Nanobody substitutions at the helical face of a BolA family protein

The nanobody covers a mostly helical surface, together with an adjoining loop and strand, on a BolA family protein from Candidatus Bealeia paramacronuclearis. All structures and binding effects described here are computed, and none has been measured.

Target sequence: MKKIHSKMPMREKIEKKLKTALDPQSLEVIDESHLHQGHSGSKSSGETHYFVRIGSAVFKNMNRIQQHRKVYEVLERELQSGVHALRIEVIAEA

Starting nanobody: QVQLQESGGGLVQPGGSLRLSCAASGLIFRGNFMSWYRQAPGKERELVATTMRLDGFTQYADSVKGRFTISRDNAKNTVSLQMNSLKPEDTAVYYCNLEELVGGKWYDYWGQGTQVTVSS

Predicted structure:
Amino acid sequence: MKKIHSKMPMREKIEKKLKTALDPQSLEVIDESHLHQGHSGSKSSGETHYFVRIGSAVFKNMNRIQQHRKVYEVLERELQSGVHALRIEVIAEA
Amino acid sequence: QVQLQESGGGLVQPGGSLRLSCAASGLIFRGNFMSWYRQAPGKERELVATTMRLDGFTQYADSVKGRFTISRDNAKNTVSLQMNSLKPEDTAVYYCNLEELVGGKWYDYWGQGTQVTVSS
């Protein structure tokens, strides 16, 4: 088992967890922290604001609230440790 | 645990406005939704508006879309509902709800409700 969880860049950690949990056909994870410099939501110089664009069969029978809840469930630890904002766009299946 | 306190209800004429407020206190985790529900006499409780702490996501019932605006102040753990162009059918008890994710499970907390009466 890998022991380097604290050193993986947050964007890569988010991407890996979403891939593993949701098997998406489409996934894009963007660090948007630089767009919020000087705002109260930034506790560090980076890695606090993310945009996730994701499409997955897991979302097929979910409404928008359920889709957002599912992403939150996958990323619970990241949301508790450093992520301050998470924009989510769920893509219709291709 | 989490406690919720609503305020701002009252009696208003059709076409009027009210602003509801809900303050949340206690240990609150970042993965949360705050919502307003309402229940008219003899009716089921229905979702009016919801917002997520971290996403900027908002969703409104069709019956209030364009008239009501949900907003939140994360620093104060407060959610507000600006209700414009009020109609008699908006008369109900309005409840604040917080739903949060802790250890892979979602937990609900409810306020005691505030009465909104829209009467000609």

Numbering is sequential along each chain and follows no antibody scheme. Initially, binder CDR1 touches target I65, R69 and H84, CDR2 lies mainly against target R64, I65, H68 and Y72, and CDR3 meets target R69, Y72, E73 and E76. Each step modifies the template, meaning the best design so far, and is compared with it.

Step 1 changes L to G at position 54 and G to D at position 56, which is expected to enhance affinity. Binder L54 only grazes the target, as does its replacement, whereas D56 rests against target R87 where glycine had no stable contact. An acid beside arginine may be favorable, though the two CDR2 substitutions cannot be separated. Binder R30 and T58 also gain hydrogen bonds. This variant becomes the template.

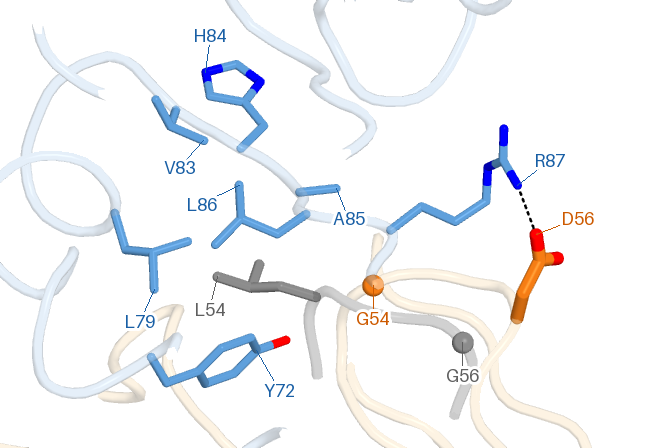
L to G at position 54 and G to D at position 56 near target H84, L86 and R87, with old side chains gray, new ones orange and target residues blue. Only one of the repeated predictions is pictured each time, with dashes for its possible hydrogen bonds; a bond that most other predictions lack is treated as absent in the text.

Step 2, G to S at position 31 and L to V at position 101, gives a much poorer predicted binder. In the template, G31 brushes target Y72 and L79, and L101 lies against target Y72, E73 and E76. The variant cannot be placed reliably, so its contacts are unknown, but valine may be too short to cover this patch.

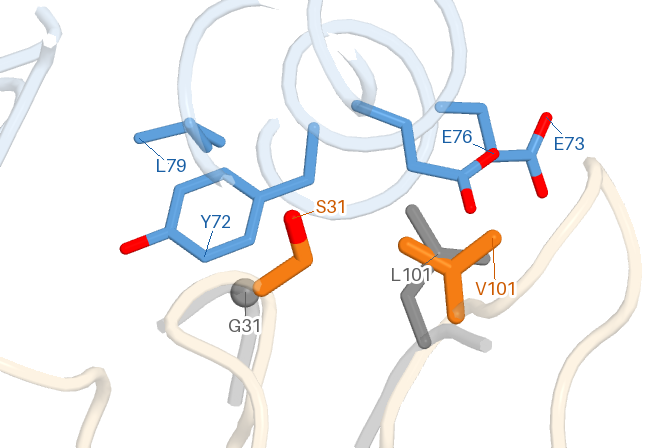
G to S at position 31 and L to V at position 101, with target Y72, E73, E76 and L79.

Step 3 changes G to N at position 31 and E to D at position 99, and is predicted to be strongly beneficial. Where glycine made little contact, N31 in CDR1 hydrogen-bonds to the backbone of target E76 and touches target L79. In CDR3, D99 keeps the salt bridge to target R69 with a shorter, less flexible side chain. Binder R53 also gains a hydrogen bond to the target L79 backbone, while R30 loses contacts. Either substitution could account for the gain, and both enter the template.

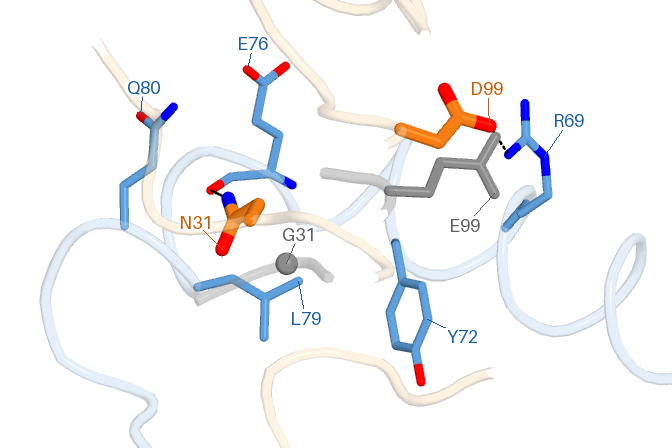
G to N at position 31 and E to D at position 99, with target R69, E76 and L79.

In step 4, N to G at position 31 and D to I at position 99 are expected to reduce affinity. Glycine gives up the hydrogen bond to target E76, and isoleucine touches target R69 without pairing with its charge. These polar losses plausibly outweigh contacts gained elsewhere.

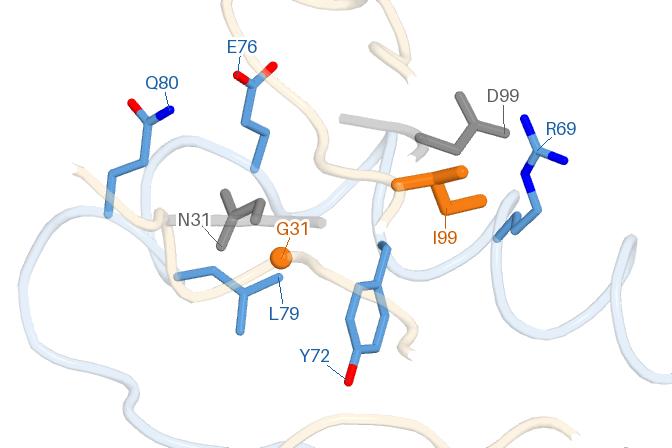
N to G at position 31 and D to I at position 99, with target R69, E76 and L79.

Step 5 pairs N to F at position 31 with F to V at position 33 and is expected to hurt considerably. Binder F31 trades the hydrogen bond for packing against target Y72, L79 and H84. Binder F33 covered target R69 and Y72, but valine scarcely reaches R69. The new ring apparently cannot make up for what is removed.

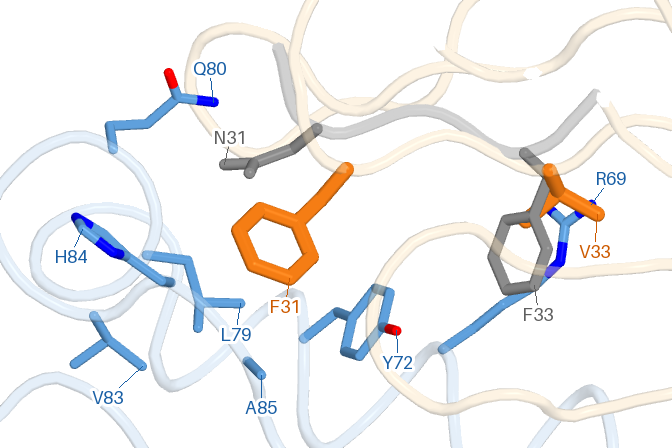
N to F at position 31 and F to V at position 33, with target R69, Y72, L79 and H84.

Step 6, L to I at position 101 and G to E at position 103, is predicted to be strongly deleterious. Isoleucine retains contact with target E73 and E76 but loses Y72, suggesting that side-chain shape matters. Binder E103 keeps the backbone hydrogen bond to target E76, although its charge may suit this acidic patch poorly.

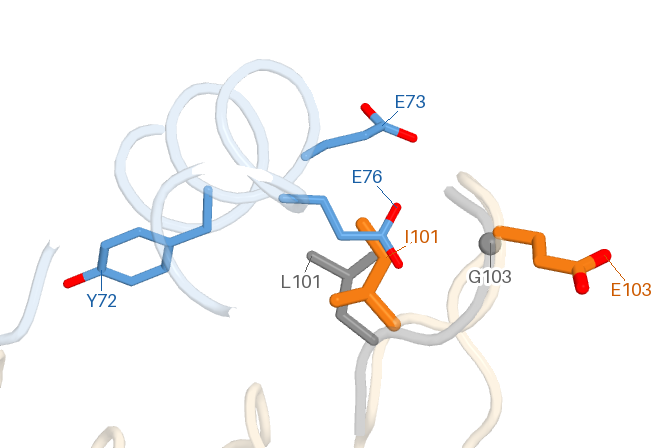
L to I at position 101 and G to E at position 103, with target Y72, E73 and E76.

Step 7 changes D to E at position 99 and L to V at position 101, and is expected to reduce affinity sharply. No dependable complex emerges to show what becomes of the salt bridge to target R69 or the leucine's packing. Glutamate formed that bridge earlier, and valine also featured in step 2, so suspicion falls on valine without isolating it.

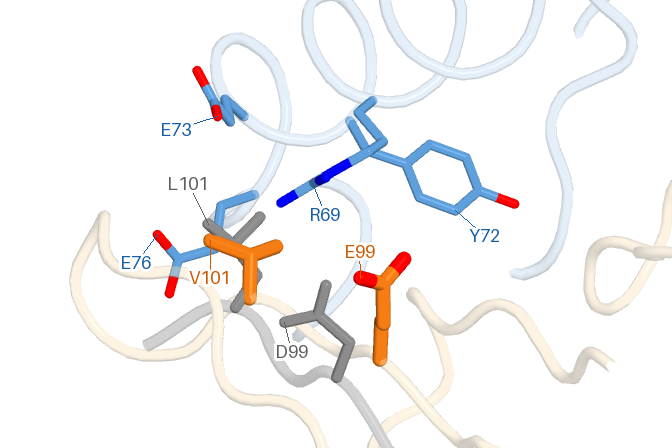
D to E at position 99 and L to V at position 101, with target R69, Y72, E73 and E76.

Step 8, N to G at position 31 and M to L at position 52, yields a poorer predicted binder. Leucine keeps methionine's contact with target Y72 and adds target H68. Glycine, however, loses the hold on target E76 and L79, which may cost more than leucine supplies.

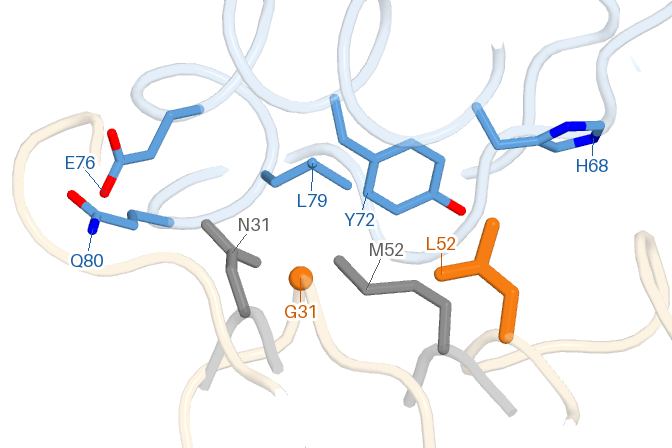
N to G at position 31 and M to L at position 52, with target H68, Y72, E76 and L79.

In step 9, F to V at position 33 and F to D at position 57 are expected to hurt greatly. The template's F33 covers target R69 and Y72, and its F57 covers target R64, I65 and H68. The variant has no reliable binding position, perhaps because smaller side chains cannot replace these broad aromatic surfaces.

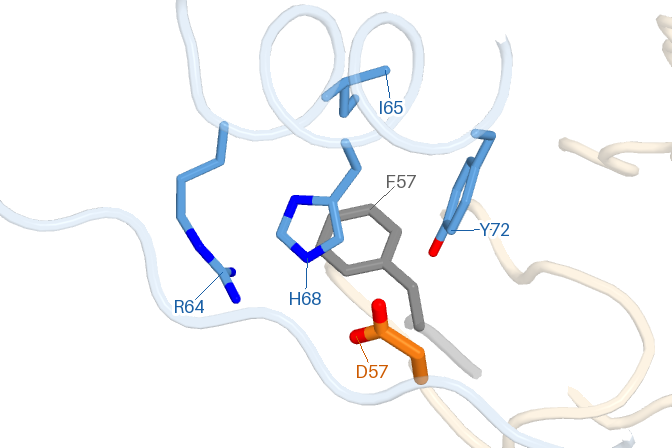
F to D at position 57, overlaid on the template's pose, with target R64, I65, H68 and Y72.

Step 10 changes F to L at position 57 and G to A at position 104, giving a far poorer predicted binder. Its placement is uncertain. Leucine may fit target R64, I65 and H68 less well than the ring, or alanine may distort the backbone through which binder G104 bonds to target E76.

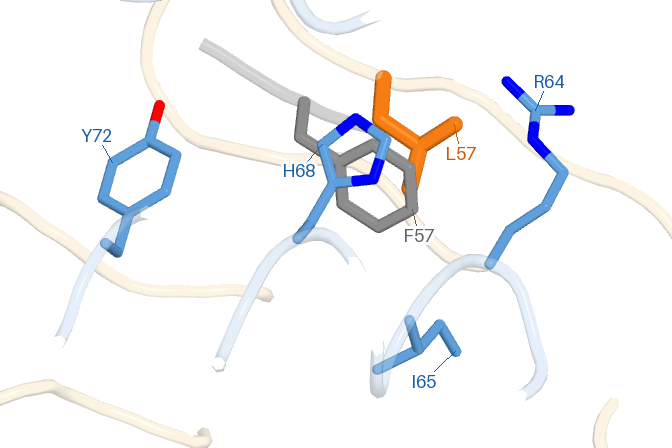
F to L at position 57, with target R64, I65, H68 and Y72.

Step 11, R to S at position 53 and D to L at position 99, is predicted to be highly deleterious. In the template, R53 hydrogen-bonds to the backbone of target L79, V83 and H84, and D99 pairs with target R69. The new contacts cannot be assigned, but serine lacks arginine's reach and leucine cannot form a salt bridge.

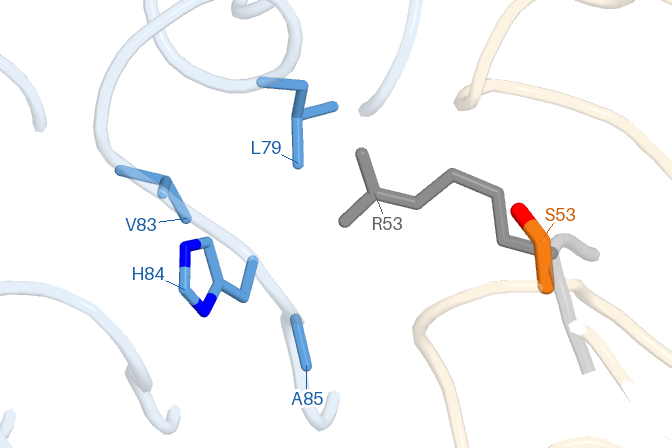
R to S at position 53, with target L79, V83, H84 and A85.

Step 12 combines N to I at position 31 with R to S at position 53 and is expected to reduce affinity. Isoleucine lies against target Y72, E76 and L79 without asparagine's hydrogen bond, and serine makes no lasting contact. The added packing seems insufficient to replace the bonds to the target backbone.

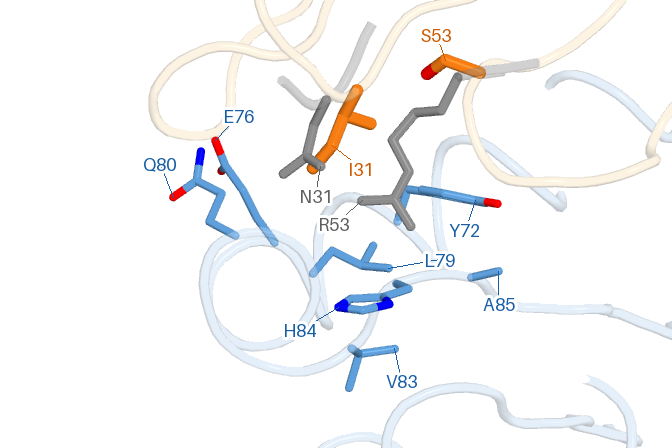
N to I at position 31 and R to S at position 53, with target Y72, E76, L79 and H84.

In step 13, D to P at position 56 and G to I at position 103 produce a much poorer predicted binder. In the current template, D56 bonds to the backbone of target L86, and the G103 backbone bonds to target E76. No trustworthy arrangement is found for the variant, possibly because both substitutions restrict loop conformation.

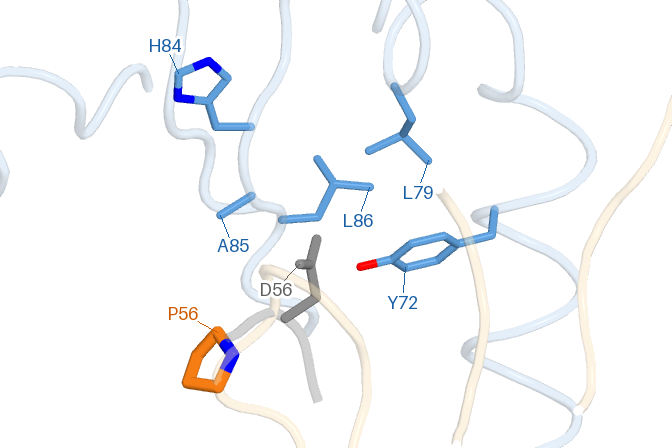
D to P at position 56, with target H84, A85 and L86.

Step 14 changes M to L at position 52 and D to S at position 55, which is expected to help. Leucine again touches target H68 as well as Y72. Serine hydrogen-bonds to the backbone of target L86, where the template's D55 had no stable contact. Nearby, binder N31 shifts from target E76 and L79 to Y72, binder F33 shifts from target Y72 to I65, and the backbone of binder R53 bonds to target Y72. Given step 8, leucine does not guarantee a gain, and the benefit may reflect this wider rearrangement. Both substitutions join the template.

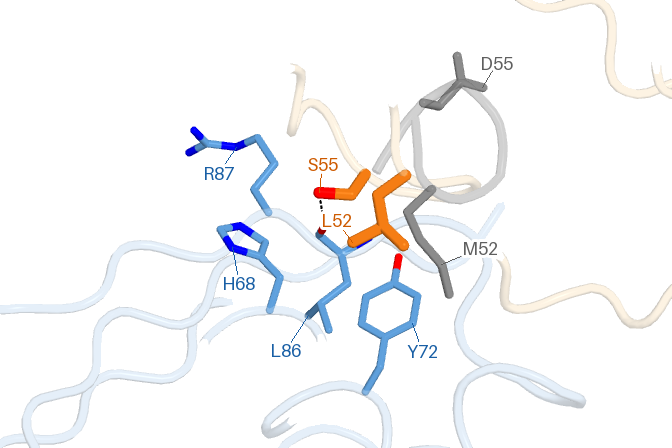
M to L at position 52 and D to S at position 55, with target H68, Y72, L86 and R87.

Step 15, R to S at position 53 and G to R at position 103, is predicted to be roughly neutral. Both positions bond through their own backbones, to target Y72 and E76 respectively, and those bonds survive. Unlike in steps 11 and 12, the template's R53 side chain no longer holds the target backbone, which may explain the tolerance. The template is unchanged.

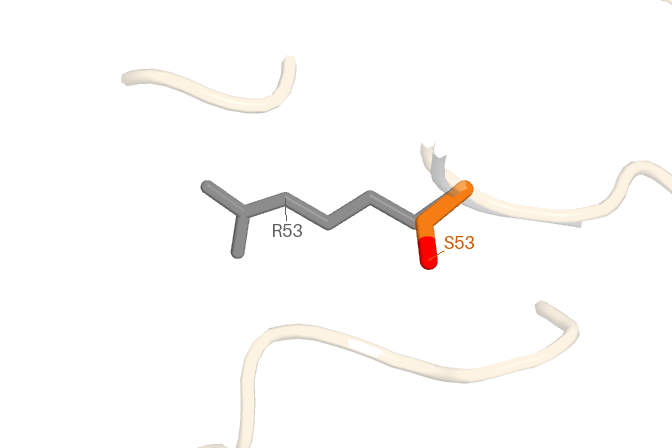
R to S at position 53, with no target residue near enough to be drawn.

In step 16, G to R at position 104 and W to Y at position 106 are expected to reduce affinity greatly. Binder R104 loses the backbone bond to target E76 and brings a positive charge close to target K17. Tyrosine touches target R69 and bonds to its backbone, but gives up tryptophan's packing against target Y72 and E73 and its hydrogen bond to E73. Repulsion and lost coverage could both contribute.

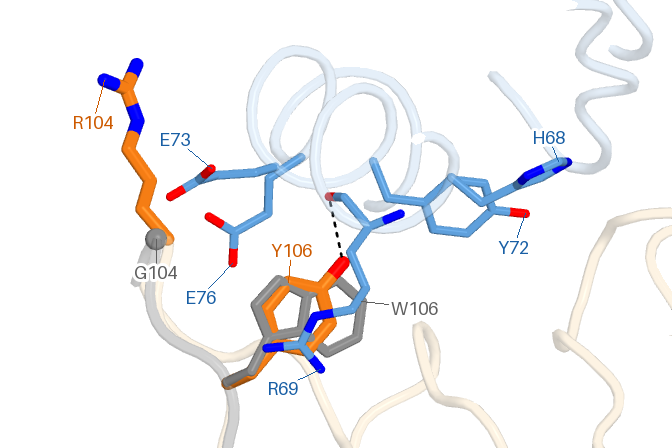
G to R at position 104 and W to Y at position 106, with target R69, Y72, E73 and E76.

Step 17 changes F to Y at position 57 and G to I at position 103, and is predicted to be deleterious. Tyrosine still covers target R64, I65 and H68, and isoleucine keeps the backbone bond to target E76. The contacts do not explain this result.

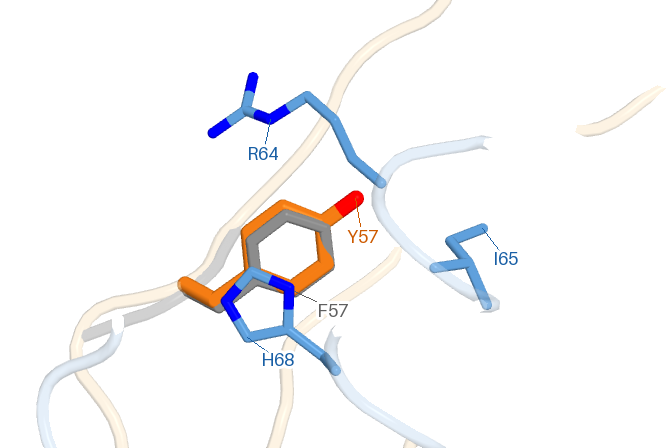
F to Y at position 57, with target R64, I65 and H68.

The best design overall comes from step 14 and is a far better predicted binder than the starting nanobody, with a confidently modelled interface. It carries the new residues N31, L52, G54, S55, D56 and D99.

Final nanobody: QVQLQESGGGLVQPGGSLRLSCAASGLIFRNNFMSWYRQAPGKERELVATTLRGSDFTQYADSVKGRFTISRDNAKNTVSLQMNSLKPEDTAVYYCNLDELVGGKWYDYWGQGTQVTVSS

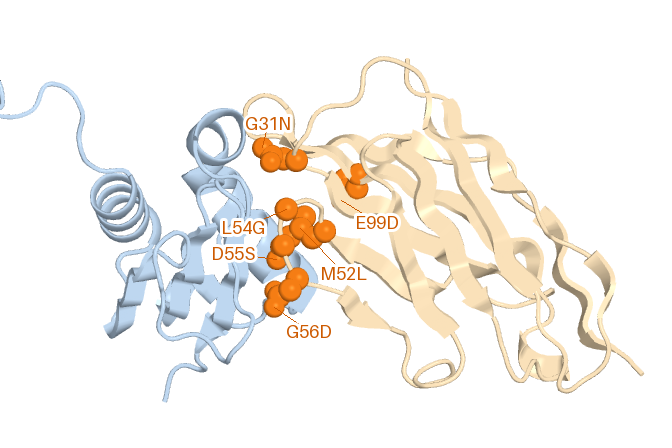
The final complex, with the target pale blue, the binder pale orange and side chains that differ from the start as orange spheres.

Because all substitutions come in pairs, preferences at single positions are inferences. The predictions favor broad aromatic and aliphatic coverage of the target's helical face: binder F33 on target I65 and R69, binder F57 on target R64, I65 and H68, binder L52 on target H68 and Y72, and binder L101 and W106 around target Y72 and E73. Around this core, they favor aspartate at binder position 99 opposite target R69, asparagine at position 31, and the small or polar binder residues G54, S55 and D56 along target L86 and R87. They also favor a CDR3 backbone that reaches target E76, with glycine at binder position 104.

The predictions disfavor variants that shrink the binder's interface aromatics, put valine or isoleucine at position 101, remove the acid at position 99, place proline at position 56 or bring positive charge near target K17. Serine at binder position 53 and arginine at position 103 appear tolerable together once both sites bind through their backbones, whereas variants with glutamate or isoleucine at position 103 are poorer predicted binders.